The target is a methyl-accepting chemotaxis protein from Stutzerimonas, with this sequence: MQPVAQRTHDAVQQADGIAGTLGDTVTSFDDIVQWAQQIAVAAQQQSHVTQEINELAVRIHTASEEGAPDAVTLREQLVISQRLAGMSR

Its binding site is a long helical surface of mixed hydrophobic and polar residues, met by both helices of a 64-residue minibinder.

Starting design: PTIDEIPARLDDNKKTISEAGRAFNEAVVAGDIDDMRKAHRIAMGADEDDGVLLVQARELPAAS

Predicted complex (target, then binder):
């Protein structure tokens, strides 16, 4: 009597499952975009953190010094290191 | 860590983030969501370590 009703019920359940899968797919794409954006931000922040720490390193060596010769030598080494880091060694 | 040791760790983290970005892009081409998630987690760990290094550098006695 109800073979069509049974198939209709199964089709509705299958469509509902497909709709759930599509929702998960859309969520996964939004997650992928967010992950890509966060990686790009991390690369930008790494450059900023590096510059701030290089500036702190210069201030630390200048402030901690008691004798000019050692402080000057370390400062010159830091400047050379910054130039080498900028050249991507 | 001392202020002289931190640049090497930052360079390691820079390499890690760059390689994670490349691995992420390759995973997108392959359609491999697990590898995308793994690459993202790796980059975020290095980003978090960069933040820790910055806090440590600011707290060194001669930096403040």
């Amino acid at each position: 009597m109800q073979p069509v009703a049974q198939r209709t019920h199964d089709a509705v359940q299958q469509a509902d499952g497909i709709a759930g899968t599509l929702g998960d797919t859309v969520t996964s794409f939004d997650d992928i975009v967010q992950w890509a954006q966060q990686i790009a931000v991390a690369a930008q922040q790494q450059s900023h953190v590096t510059q701030e720490i290089n500036e702190l390193a210069v201030r630390i060596h200048t402030a901690s010094e008691e004798g000019a010769p050692d402080a000057v030598t370390l400062r010159e080494q830091l400047v050379i290191s910054q130039r080498l880091a900028g050249m991507s060694r | 860590p001392t202020i002289d040791e931190i640049p090497a760790r930052l360079d390691d983290n820079k390499k890690t983030i760059s390689e994670a970005g490349r691995a992420f892009n390759e995973a997108v081409v392959a359609g491999d969501i697990d590898d995308m998630r793994k690459a993202h987690r790796i980059a975020m760990g290095a980003d978090e370590d960069d933040g820790v290094l910055l806090v440590q550098a600011r707290e060194l006695p001669a930096a403040s």

All structures and effects here come from computer modelling of the interface, and none is measured. Swaps always refer to the binder, and each variant is made from, and compared with, the best design so far.

## Variant 1: K14T

What does K14T, in the first helix, do?

Prediction: The calculation disfavors it. Like lysine, threonine rests against target Q46, and it adds a hydrogen bond there. However, the backbone hydrogen bond from binder L10 to Q46 disappears, which may outweigh the gain.

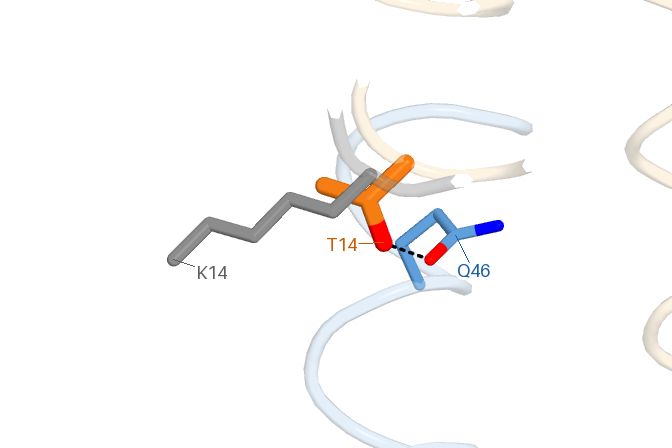
K14T beside target Q46, with the old side chain gray, the new one orange and target residues blue. These views use one predicted model apiece and draw its polar contacts as dashes; some don't hold up in repeat predictions, and the text doesn't count them.

## Variant 2: R58Q

How does R58Q, in the second helix, fare?

Prediction: The effect is roughly neutral, and the swap is not kept. Arginine's salt bridge to target E52 gives way to a faint contact with target L56, and binder I3 and L60 lose packing. The salt bridge appears dispensable.

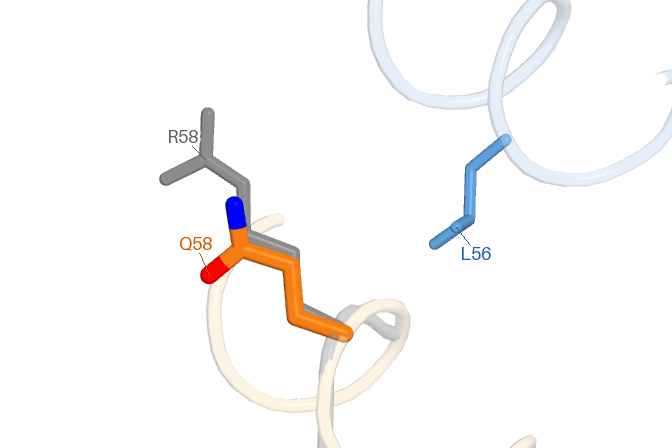
R58Q near target L56, with the old binder laid onto the new pose.

## Variant 3: L10K and F24R

What follows from combining L10K and F24R in the first helix?

Prediction: The pair is strongly disfavored. Originally, L10 meets target Q46 and I53, while F24 lies against target W35, A36 and I39. The variant cannot be placed reliably. Charges probably suit these largely hydrophobic patches poorly, though neither swap can be singled out.

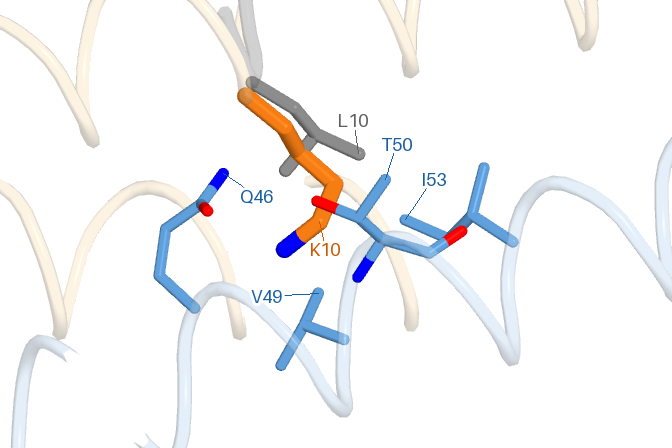
L10K laid onto the earlier pose, with target Q46, V49, T50 and I53.

## Variant 4: R58L

What if position 58 turns hydrophobic through R58L?

Prediction: The effect is negative. Leucine loses the salt bridge to target E52 and only grazes target L56, but so does the tolerated glutamine. The difference may lie elsewhere: binder I6 leaves target I53, and binder I3 moves from target A57 and I60 to I80.

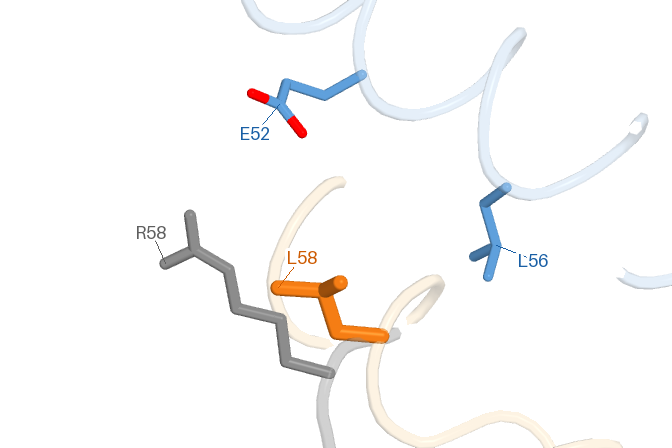
R58L with target E52 and L56.

## Variant 5: L54E and L60I

How do the second-helix swaps L54E and L60I perform together?

Prediction: The calculation heavily disfavors them. Beforehand, L54 covers target V49, E52 and I53, and L60 touches target I60. Afterwards, the binder's placement is uncertain. A carboxylate beside hydrophobic residues and E52 is a plausible cause, but L60I may contribute.

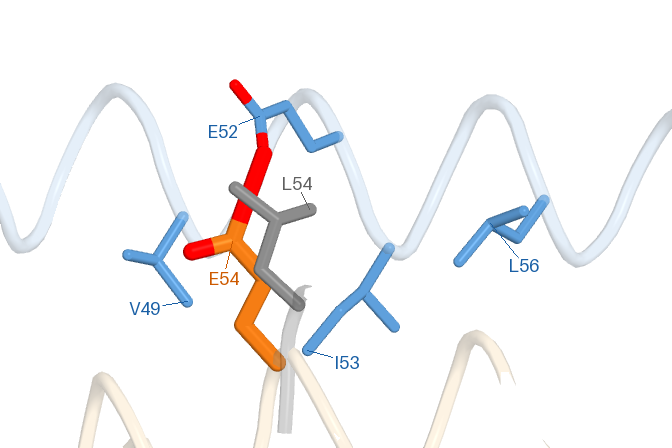
L54E with target V49, E52, I53 and L56.

## Variant 6: L53Q

What is the effect of L53Q in the second helix?

Prediction: It is strongly negative. Binder L53 only brushes target I53, yet glutamine leaves no dependable model of the complex. The contacts do not explain this; perhaps the leucine supports the binder's own fold.

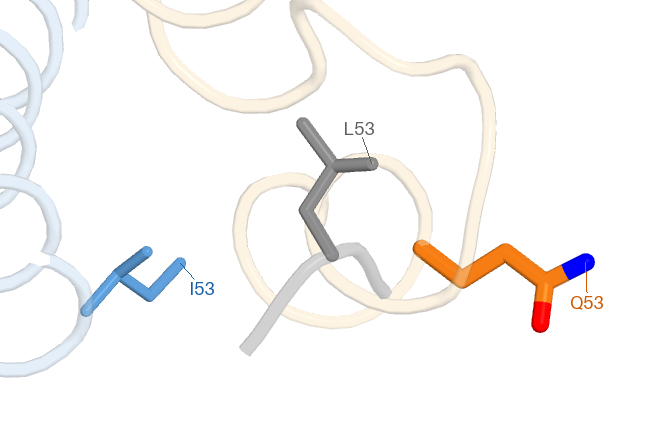
L53Q laid onto the earlier pose, beside target I53.

## Variant 7: L54V

What comes of shortening a side chain with L54V?

Prediction: The swap is disfavored. Valine retains leucine's contacts with target V49 and I53 but no longer reaches E52, and binder A57 comes away from target I53. Leucine's extra length seems to fill this surface better.

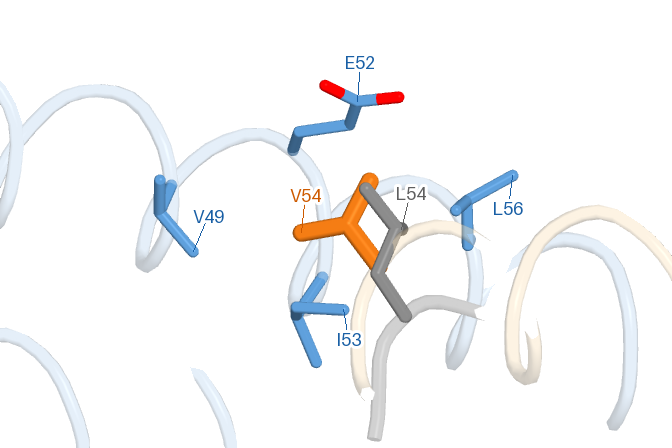
L54V with target V49, E52, I53 and L56.

## Variant 8: F24W

How does the larger ring of F24W fare?

Prediction: Its effect is negative. Phenylalanine fits against target W35, A36 and I39, whereas tryptophan yields no trustworthy arrangement. The indole may be too bulky for that space.

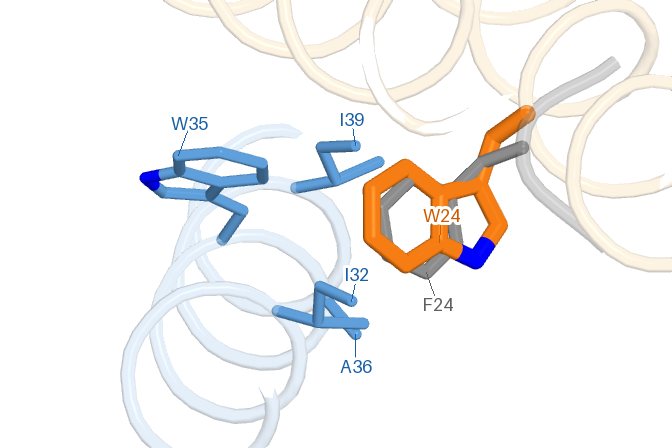
F24W with target I32, W35, A36 and I39.

## Variant 9: L10T and A62I

What happens with L10T and A62I, one in each helix?

Prediction: Together they are strongly disfavored. L10 originally contacts target Q46 and I53, and A62 sits against target I60, but the new contacts cannot be assigned confidently. Either lost hydrophobic reach at position 10 or crowding at 62 could be responsible.

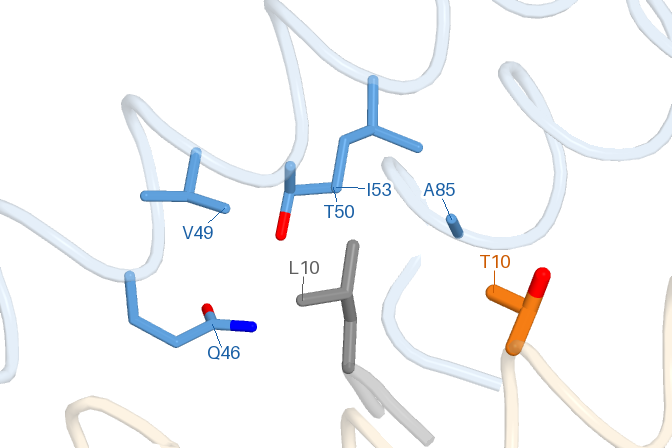
L10T laid onto the earlier pose, with target Q46, V49, T50, I53 and A85.

## Variant 10: M36V and H40W

What do M36V and H40W do in the second helix?

Prediction: The combined effect is negative. M36 lies against target I32 and W35, while H40 touches target W35, Q38 and I39 and hydrogen bonds to Q38. The variant's position is unresolved. Valine may be too short, or tryptophan too large to take histidine's place.

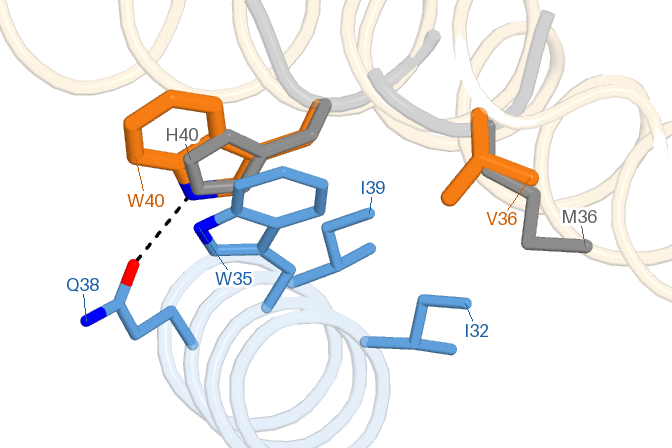
M36V and H40W with target I32, W35, Q38 and I39.

## Variant 11: A57G

What results when A57G removes a methyl group from the second helix?

Prediction: The calculation disfavors it. Alanine nestles against target I53, while glycine merely skims target L56, although binder M44 gains contact with target I39. Lost packing and glycine's weak helix preference are both possible causes.

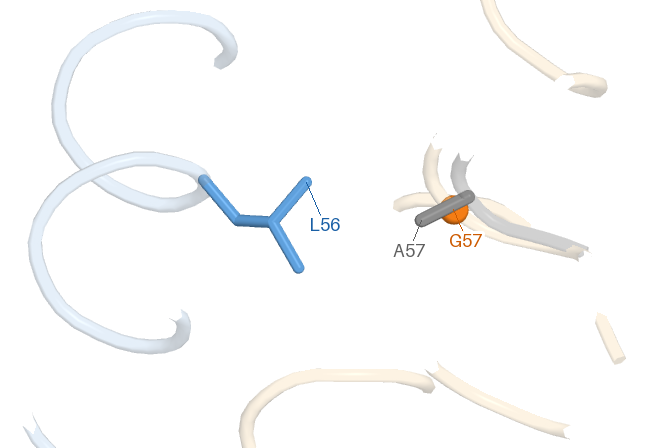
A57G near target L56, with the old binder laid onto the new pose.

## Variant 12: D50N and P61F

How does the second helix respond to D50N and P61F?

Prediction: The pair is strongly favored, and this variant replaces the starting design as the best design so far. P61 has no lasting target contact, but F61 lies across target L56, R59 and I60. D50 hardly reaches target Q46 and V49, whereas N50 settles against V49. Binder S64 also meets target I60. The ring plausibly covers exposed hydrophobic surface, and removing proline or a charge may help, but the swaps are not tested separately.

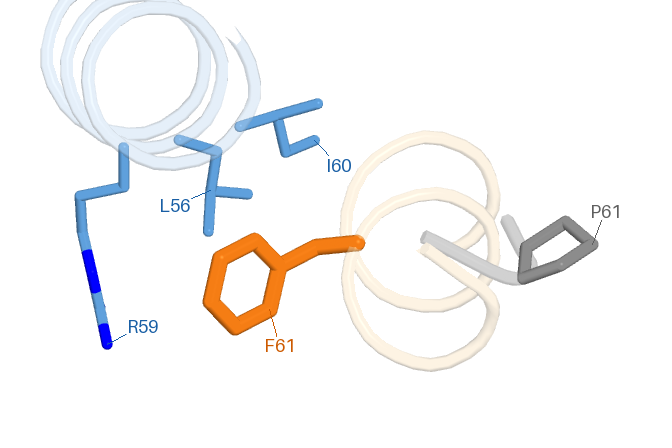
P61F with target L56, R59 and I60, the old binder laid onto the new pose.

## Variant 13: F24Y

With N50 and F61 in place, what does F24Y do?

Prediction: The effect is negative. Tyrosine keeps phenylalanine's contacts with target W35, A36 and I39 and adds a hydrogen bond to the backbone of target I32. Binder D4 also gains a backbone hydrogen bond to target R83. These gains leave the outcome unexplained, though partly burying a hydroxyl may carry a cost.

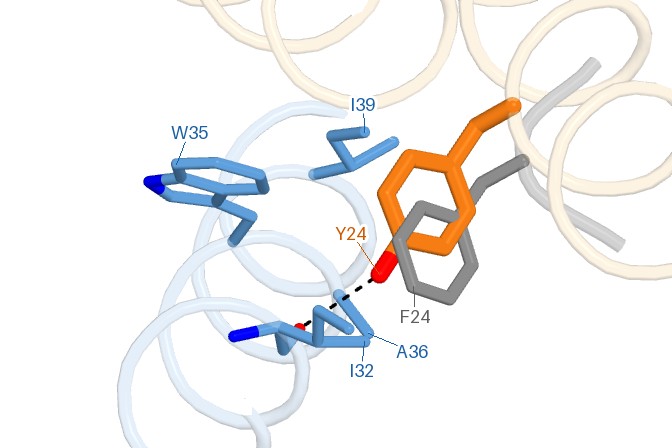
F24Y with target I32, W35, A36 and I39.

## Variant 14: L10F

How does the aromatic swap L10F perform?

Prediction: It is strongly disfavored by the calculation. Leucine sits against target I53, with a backbone hydrogen bond to target Q46; phenylalanine leaves the binding geometry in doubt. Since both are hydrophobic, size and shape probably matter here.

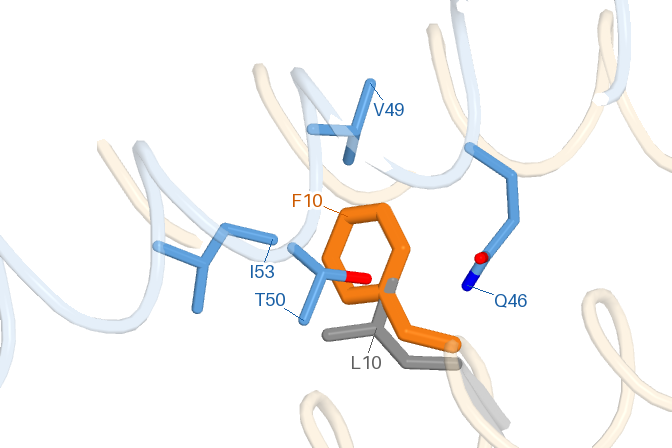
L10F laid onto the earlier pose, with target Q46, V49, T50 and I53.

## Variant 15: P7Q

What comes of P7Q in the first helix?

Prediction: The effect is positive, making this the best design so far. Proline has no consistent partner on the target, while glutamine hydrogen bonds to target N54. Binder L10 gains packing against target V49 and T50, although binder N50 and S64 lose theirs against target V49 and I60, respectively. The new bond and a more regular helix may together seat the binder better.

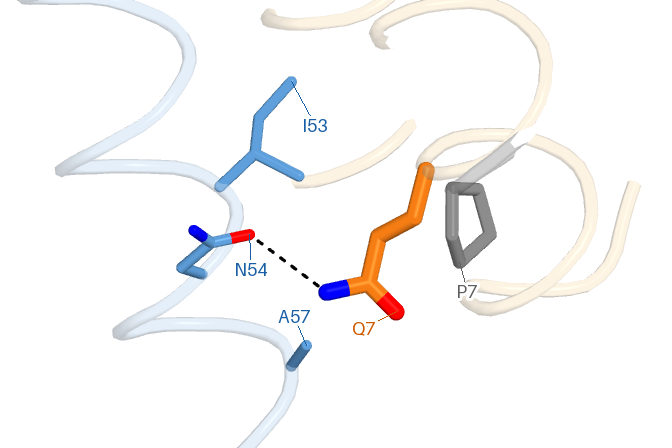
P7Q with target I53, N54 and A57.

## Variant 16: I6F and L60I

What happens on adding I6F in the first helix and L60I in the second?

Prediction: The calculation disfavors the pair. I6 rests against target I53, which F6 only grazes. Binder position 60 loses its faint contact with target I60, and binder L10 parts from target T50. Looser packing is a likely cause, with each swap's share unknown.

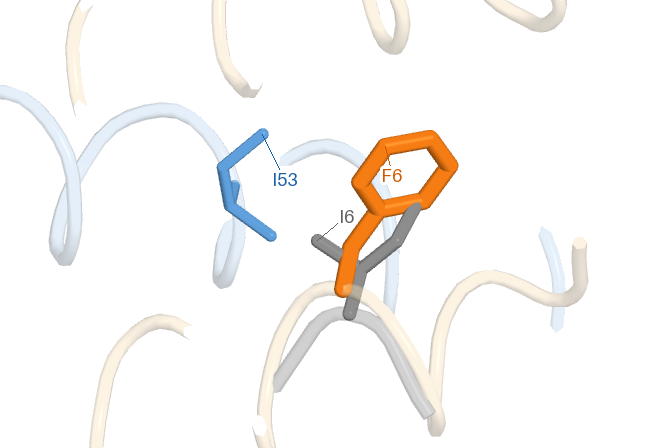
I6F beside target I53.

## What this target wants

The best design overall is variant 15, which carries P7Q, D50N and P61F and is strongly favored over the start by the calculation.

Final design: PTIDEIQARLDDNKKTISEAGRAFNEAVVAGDIDDMRKAHRIAMGADEDNGVLLVQARELFAAS

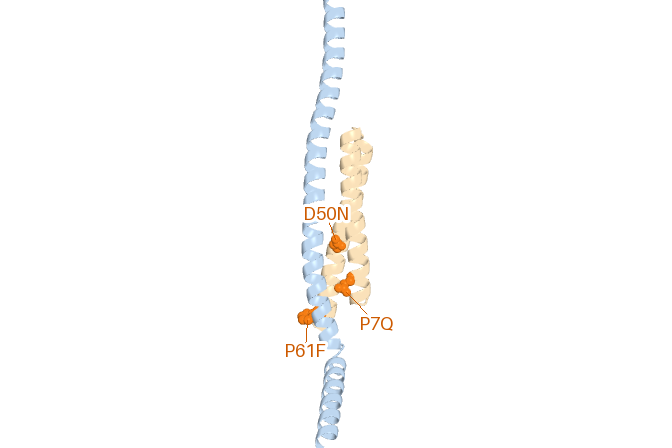
The final complex, with the target pale blue, the binder pale orange and the side chains changed by P7Q, D50N and P61F as orange spheres.

The predictions favor a closely fitted hydrophobic strip along the site. At one end, binder F24 meets target W35, A36 and I39, where phenylalanine is preferred to tyrosine or tryptophan, with binder M36 and H40 alongside. In the middle, leucines at binder positions 10 and 54 and alanine at 57 surround target I53, joined by binder I6. Binder L53 matters despite little direct contact. At the other end, binder F61, favored together with N50, covers target L56, R59 and I60.

Polar residues complete the final model: binder Q7 hydrogen bonds to target N54, and binder N50 and K14 engage target Q46. Binder position 58 accepts arginine or glutamine better than leucine.

The calculation argues against shrinking binder residues 14, 54 or 57, enlarging 10 or 24, and putting glutamine at 53. Charges in the hydrophobic strip also look risky, though they appear only in paired swaps. Both favored variants replace a helical proline with a side chain that reaches the target, while an extra hydrogen bond alone does not ensure better predicted binding.